# Designing a minibinder for a PaaI family thioesterase

The target is a PaaI family thioesterase from a Rhodospirillaceae bacterium.

Target sequence: MKLKLSDGINAARKSGELQPFIQAVPYFRWLNLRAERLGDELITTMPYQDMLIGNPVLPALHGGVTGALLESAAMISLIGAMEEPILPRIINITVEYLRPGRAEDSFATGIVTKQGRRVANVRAMAWQGDRAKLIATASAHFMMT

Starting binder sequence: DIKFNYRIYLVKDPEDGEIYNLLVYFVEYKGKKYLFDFLFDGDVSEEEMKKIAEEAIKKYLSQ

This is the structural model for those sequences.
């Protein structure tokens, strides 16, 4: 079943639930992403799937998969932090890889460092078993209008 | 036919600060899902990156 983006944003506005928005974005569904609020943070989970492995010897996740997780978490956290959610558009995202992602579930969150009328800045981070040992980070800028 | 869905990420090397382009493709072909990563120098245009990446994907899937 395909959900419309407007329905997902309306659900986020009415109830604060991000899952309907997630289900409306095709590559979020491809990655089976979920969002959960844990205290003041909105955590995005990417469950492990065999197809996410880019290096089968290590094994290690595709770098692009970890990038997509970071982009997704940044956007999800930004929407979740808005008083009146709207759909932001990515301007750019720059990723720094710190450790190879292993064949296990991955987690990410975004911290909104600036939320202006036209542009928002979000810093995202990803980890697996140990939050203190990040696998990657990203700096993202979104257009709010 | 192959439907190419992709994302582009700027990747900053934490040691020397060099910027690279990382393309990731999400491709479904004959009922199977594939992911492809392609790393390019930062000075390669998006048009050229896509041309190279999609040709490589086509060759891989045609085997």
């Amino acid at each position: 079943m395909k959900l419309k983006l407007s329905d997902g944003i309306n659900a986020a506005r009415k109830s604060g639930e991000l899952q309907p928005f997630i289900q409306a974005v095709p590559y979020f569904r491809w990655l089976n992403l979920r969002a959960e609020r844990l205290g003041d943070e909105l955590i995005t989970t990417m469950p492990y799937q065999d197809m996410l492995i880019g290096n089968p010897v290590l094994p290690a996740l595709h770098g692009g998969v970890t990038g997509a997780l970071l982009e997704s978490a940044a956007m999800i956290s930004l929407i979740g932090a808005m008083e009146e959610p709207i759909l932001p558009r990515i301007i750019n995202i720059t990723v720094e890889y710190l450790r190879p992602g292993r064949a296990e579930d991955s987690f990410a969150t975004g911290i909104v460092t600036k939320q202006g009328r036209r542009v928002a800045n979000v810093r995202a981070m990803a980890w697996q078993g140990d939050r203190a040992k990040l696998i990657a980070t990203a700096s993202a800028h979104f257009m709010m209008t | 036919d192959i439907k190419f869905n992709y994302r582009i990420y700027l990747v900053k090397d934490p040691e020397d600060g060099e910027i690279y382009n990382l393309l990731v493709y999400f491709v479904e072909y004959k009922g199977k899902k594939y992911l492809f990563d392609f790393l390019f120098d930062g000075d390669v245009s998006e048009e050229e990156m896509k041309k190279i990446a999609e040709e490589a994907i086509k060759k891989y899937l045609s085997q």

Every structure and outcome here comes from prediction, with no affinity measured.

## The first strand and the His62 loop

The first mutant swaps binder Leu10 to Trp, and predicted binding is essentially unchanged. Leu10 pairs its backbone with target Ile93 and Val95 and rests its side chain on Thr94. Trp keeps all this and reaches Asn92, but the pairing relies on the backbone, which may be why extra bulk adds little. Leu stays.

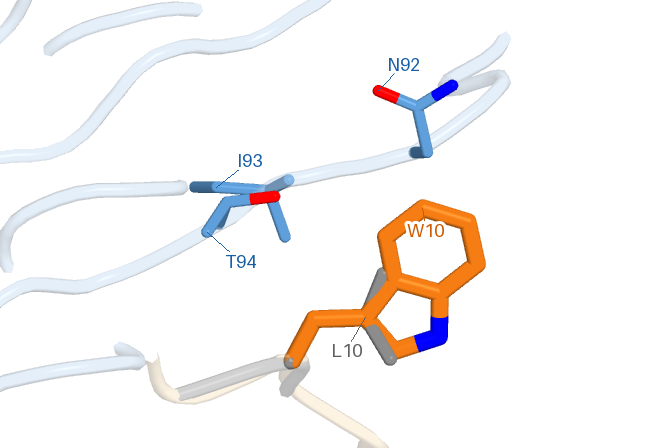
Leu10 to Trp beside target Asn92, Ile93 and Thr94, with the old side chain gray, the new one orange and target residues blue. These views use one predicted model apiece and draw its polar contacts as dashes; some don't hold up in repeat predictions, and the text doesn't count them.

Swapping Asp37 to Lys, on the binder's third strand, is expected to reduce affinity sharply. Asp37 hydrogen-bonds to target His62 and the backbone of Gly63 and Gly64, whereas the Lys mutant cannot be placed reliably on the target. Backbone NH groups at the start of a helix welcome a carboxylate, so a long, positive side chain probably suits them poorly.

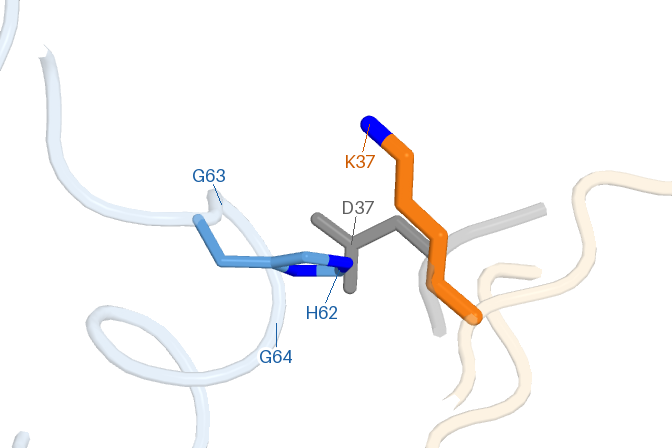
Asp37 to Lys, with target His62, Gly63 and Gly64.

Pro14 to Met, in a binder loop, is predicted to be harmless but brings no gain. Both residues only graze target Tyr97, and binder Lys12 loses its packing against target Glu96. The position seems peripheral, and Pro remains.

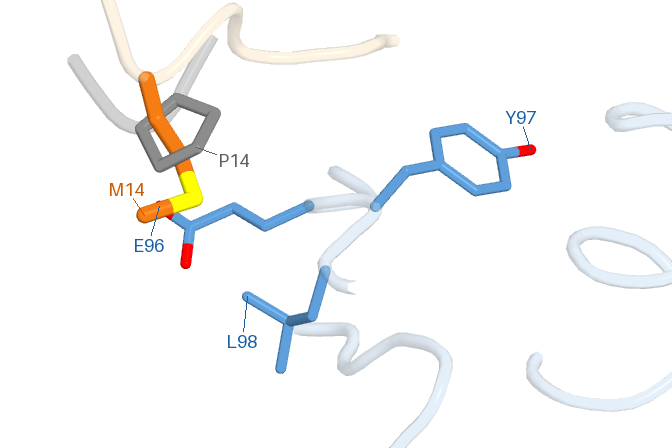
Pro14 to Met near target Glu96, Tyr97 and Leu98.

Leu35 to Val, on the binder's third strand, comes out ahead in the prediction. Leu lies against target Met51, Leu52, His62 and Val65. Val trades Leu52 for Trp30 and adds a backbone hydrogen bond to His62. Elsewhere, binder Phe26 reaches target Ala68, while binder Asp37 loses its hydrogen bond to His62. A shorter, strand-favoring side chain may let the sheet settle closer. This becomes the best design so far.

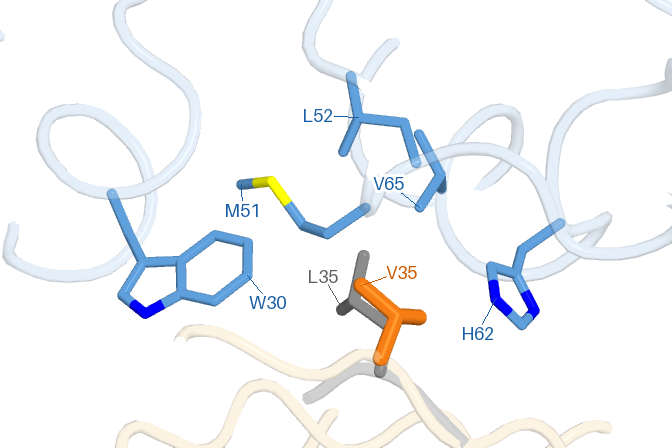
Leu35 to Val among target Trp30, Met51, Leu52, His62 and Val65.

## The sheet against the target's helices

Three binder swaps come together: Val24 to Ala, Phe26 to Gln and Val35 to Thr. Predicted binding stays about level. Ala24 still touches target Gly64 and gains a backbone hydrogen bond to Tyr27. Gln26 keeps Trp30, gives up Ala68 and bonds to the Tyr27 backbone. Thr35 leaves Trp30 but adds hydrogen bonds with His62 and the Met51 backbone. Polar contacts may be compensating for lost hydrophobic packing. None of the swaps is kept.

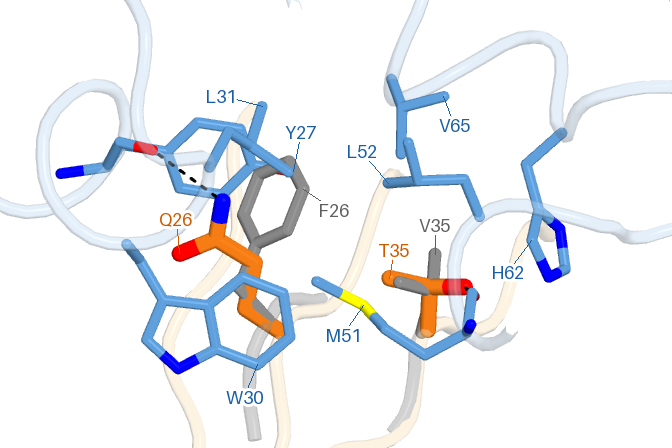
Val35 to Thr and Phe26 to Gln, with target Tyr27, Trp30, Met51 and His62.

With binder Ile19 to Tyr, Phe26 to Ile and Lys33 to Tyr, the design falls far behind in the prediction. Position 19 still barely reaches target Thr94, and Tyr33 lies on Trp30 and Met51 as Lys did. Ile26 keeps Trp30 and exchanges Ala68 for Tyr27 and Leu31, while binder Val35 loses Trp30. These modest shifts do not explain the drop, and no single swap can be blamed.

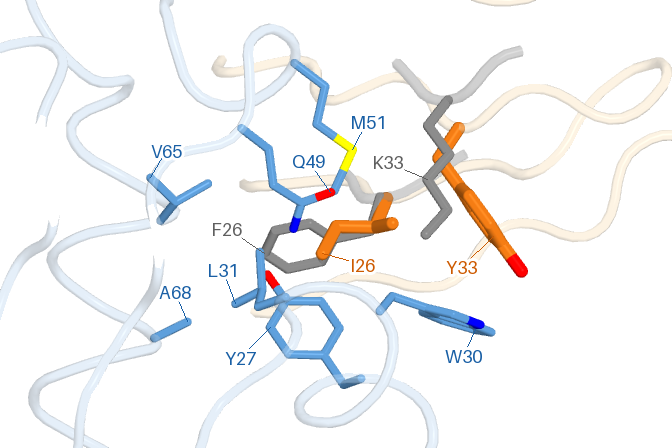
Phe26 to Ile and Lys33 to Tyr near target Tyr27, Trp30, Leu31 and Met51.

The combination of binder Lys12 to Pro, Val35 to Pro and Asp37 to Tyr is predicted to be very harmful. Pro12 loses the backbone pairing with target Val95, and Pro35 loses the backbone bond to His62. Tyr37 lies against His62, Gly64 and Val65 without Asp's bonds to the glycines. Proline has no backbone NH and fits strands poorly, so any of the three could contribute.

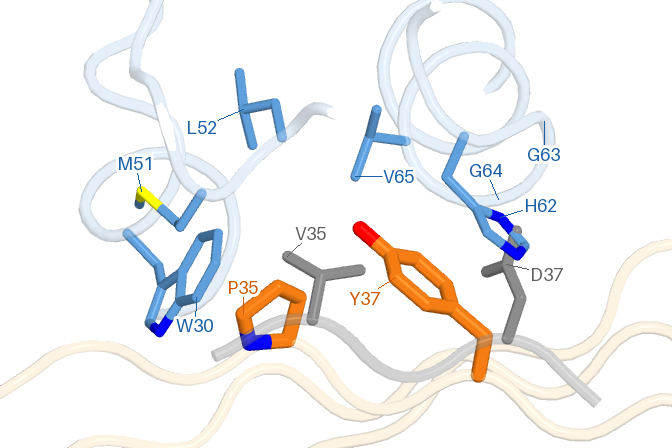
Val35 to Pro and Asp37 to Tyr, with target Met51, His62, Gly63 and Gly64.

Pairing binder Arg7 to Trp with Phe26 to Leu makes predicted binding much weaker. Previously, Arg7 lay on target Tyr27 and formed a salt bridge with Glu71, while Phe26 touched Trp30 and Ala68. The mutant has no dependable bound structure, so the cause remains open.

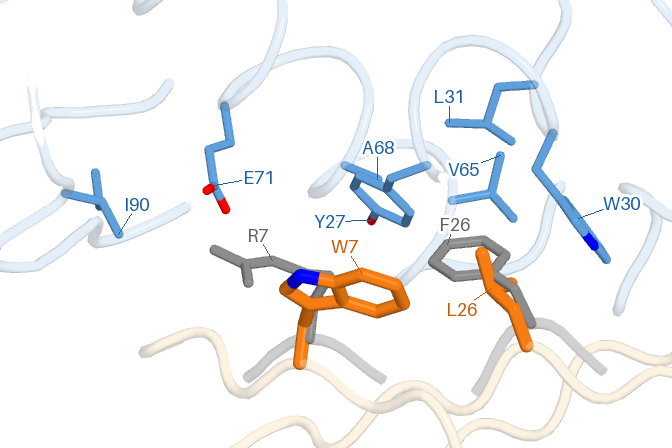
Arg7 to Trp and Phe26 to Leu, with target Tyr27, Trp30, Ala68 and Glu71.

Binder Phe26 to Ala together with Asp37 to Glu is expected to reduce affinity greatly. Ala26 touches target Tyr27 and Trp30 but no longer Ala68. Glu37 keeps the glycine backbone bonds and also bonds to His62, while binder Leu22 loses target Gly64 and Tyr97. Removing the ring may leave a gap, or the longer acid may displace the sheet; this mutant cannot separate the two.

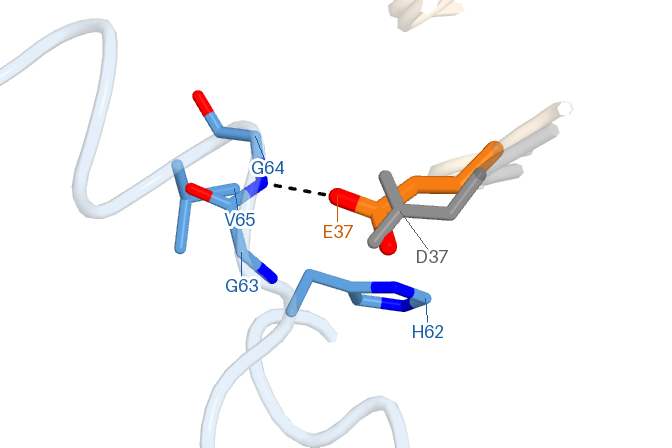
Asp37 to Glu beside target His62, Gly63, Gly64 and Val65.

For binder Arg7 to Tyr with Leu22 to Asn, the prediction is a large loss of affinity. Tyr7 packs against target Tyr27, Ala68 and Glu71 without a salt bridge. Asn22 replaces Leu's packing on Gly63, Gly64 and Tyr97 with hydrogen bonds to the Gly64 backbone and Tyr97. Binder Tyr9 also loses its bond to target Glu71, and binder Val35 its bond to target His62. The new polar contacts apparently fail to make up for the disturbance.

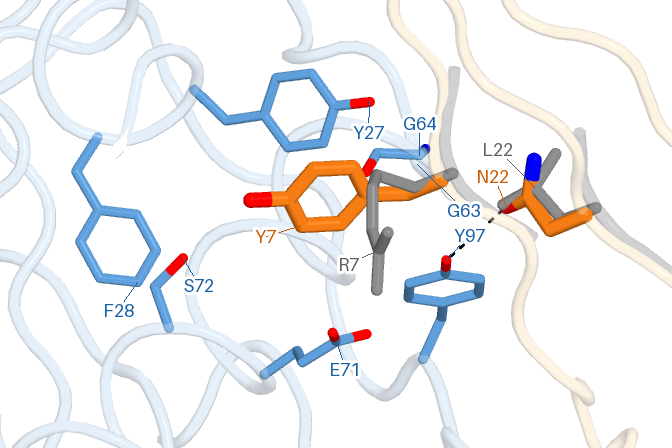
Arg7 to Tyr and Leu22 to Asn, with target Tyr27, Gly63, Gly64, Glu71 and Tyr97.

Val24 to Trp, on the binder's second strand, comes out behind in the prediction. Val touches only target Gly64, while Trp also reaches Leu31, Val65 and Ala68, and binder Phe26 shifts from Ala68 to Tyr27. Glycine lets a partner approach closely, so a large ring here may prop the surfaces apart despite its wider contacts.

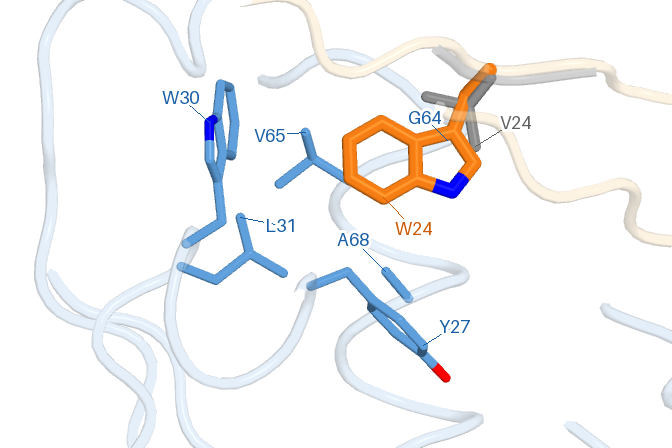
Val24 to Trp against target Leu31, Gly64, Val65 and Ala68.

## The ends of the first strand

Binder Asp13 to Tyr, Ile19 to Leu and Val27 to Ile are together expected to enhance affinity. Asp13 had no lasting target contact, whereas Tyr13 packs against Tyr97. Positions 19 and 27 still only brush target Thr94 and Trp30, respectively. The strand pairing shifts: binder Lys12 gains a backbone bond to target Tyr97 as binder Leu10 loses its bond to Ile93. The aromatic contact is a plausible contributor, but it is not tested alone. All three swaps enter the best design so far.

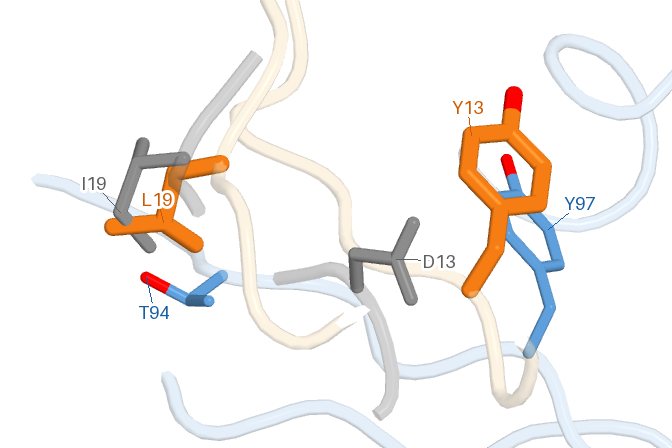
Asp13 to Tyr and Ile19 to Leu, with target Thr94 and Tyr97.

Arg7 to Thr, with Ala53 to Gly in the binder's helix, is predicted to be harmless overall. Thr7 gives up the salt bridge and scarcely reaches target Tyr27 or Glu71, while binder Tyr9 gains a hydrogen bond to the target's Ala68 backbone. Position 53 stays clear of the target. The salt bridge thus appears dispensable, though this mutant is not retained.

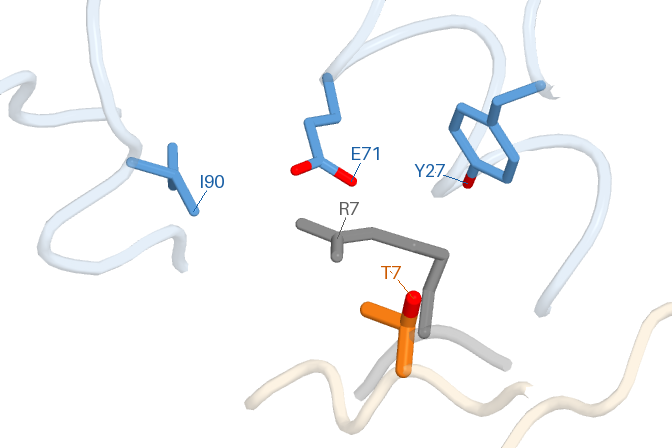
Arg7 to Thr near target Tyr27, Glu71 and Ile90.

When binder Arg7 to Thr is paired with Asn5 to Ile, predicted binding is stronger. Asn5 made no sustained contact, but Ile5 packs against target Pro26 and Tyr27. Thr7 also rests on Tyr27, and binder Tyr9 again bonds to the Ala68 backbone. Comparison with the previous mutant suggests that covering these rings with a hydrophobic side chain helps, although that mutant's Gly53 prevents a clean attribution. Both swaps join the best design so far.

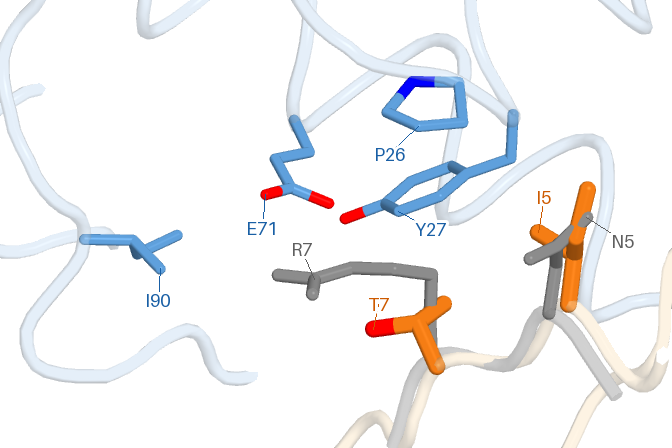
Asn5 to Ile and Arg7 to Thr, with target Pro26, Tyr27 and Glu71.

## The strand pairing and the glycine patch

Binder Leu10 to Ala, Pro14 to Gln and Asp37 to Glu are jointly predicted to be very harmful. Ala10 loses the backbone pairing with target Val95, and Gln14 drops Pro's faint contact with Tyr97 and Leu98. Glu37 reproduces Asp's contacts, but binder Val35 loses its backbone bond to target His62. Both Glu37 mutants fare badly, which casts suspicion on the longer acid without isolating it.

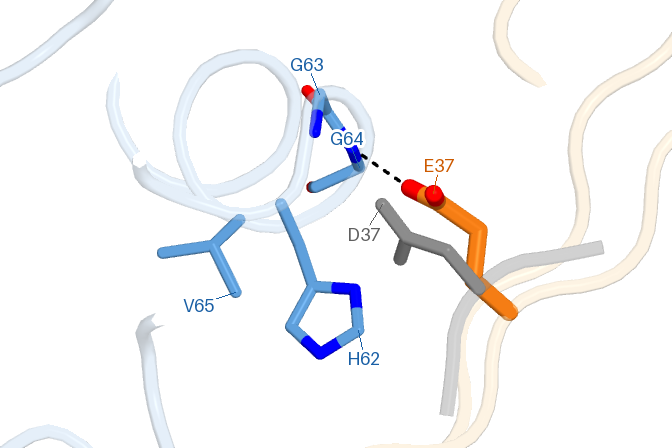
Asp37 to Glu, with target His62, Gly63, Gly64 and Val65.

Binder Val24 to Leu is expected to reduce affinity steeply. Leu touches target Gly64 just as Val does, yet binder Ile5 loses target Pro26 and Tyr27, and binder Lys33 loses a hydrogen bond to the target's Trp30 backbone. As with Trp, extra bulk may shift the sheet, although size alone cannot explain such a large effect. Val stays.

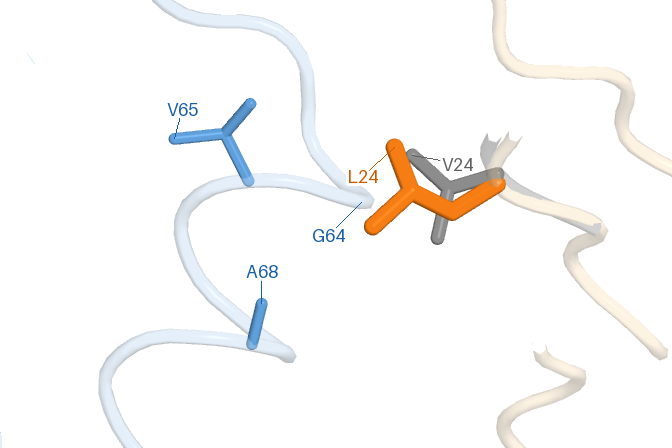
Val24 to Leu beside target Gly64, Val65 and Ala68.

## What the target wants

The best design overall carries Asn5 to Ile, Arg7 to Thr, Asp13 to Tyr, Ile19 to Leu, Val27 to Ile and Leu35 to Val. Its predicted binding is far stronger than the starting binder's, and its interface is modelled with confidence.

Final binder sequence: DIKFIYTIYLVKYPEDGELYNLLVYFIEYKGKKYVFDFLFDGDVSEEEMKKIAEEAIKKYLSQ

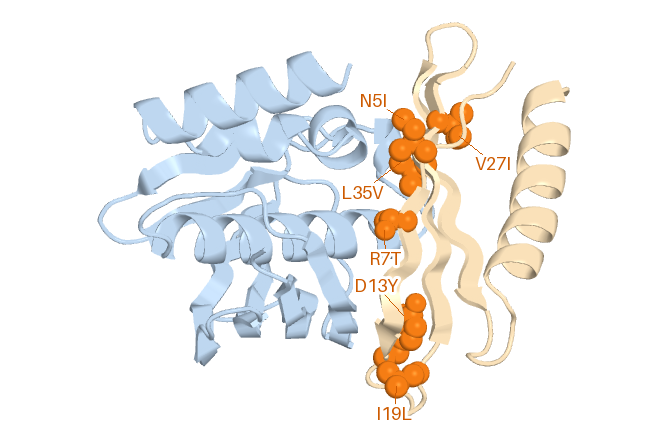
The final complex, with the target pale blue, the binder pale orange and side chains that differ from the start as orange spheres.

The predictions favor a binder strand whose Leu10 and Lys12 backbones pair with target Val95 and Tyr97. Binder Tyr9, never varied, packs between the target's helix and strand and hydrogen-bonds to Glu71. Hydrophobic or aromatic side chains flank this strand: binder Ile5 on target Pro26 and Tyr27, and binder Tyr13 on target Tyr97. Binder position 7 does not appear to need a charge.

Across the binder's sheet, the predictions favor a short acid at 37 for the target's Gly63 and Gly64 backbone, a small side chain at 24, and a compact, branched one at 35 beside target Met51, His62 and Val65. Binder Leu22 and Phe26 supply further packing, though Gln26 is tolerated in one combination. They disfavor Lys at 37 and Leu or Trp at 24. With less certainty, since these come only in combinations, they also argue against Glu or Tyr at 37, large aromatics at 7, Asn at 22 and proline in the contacting strands.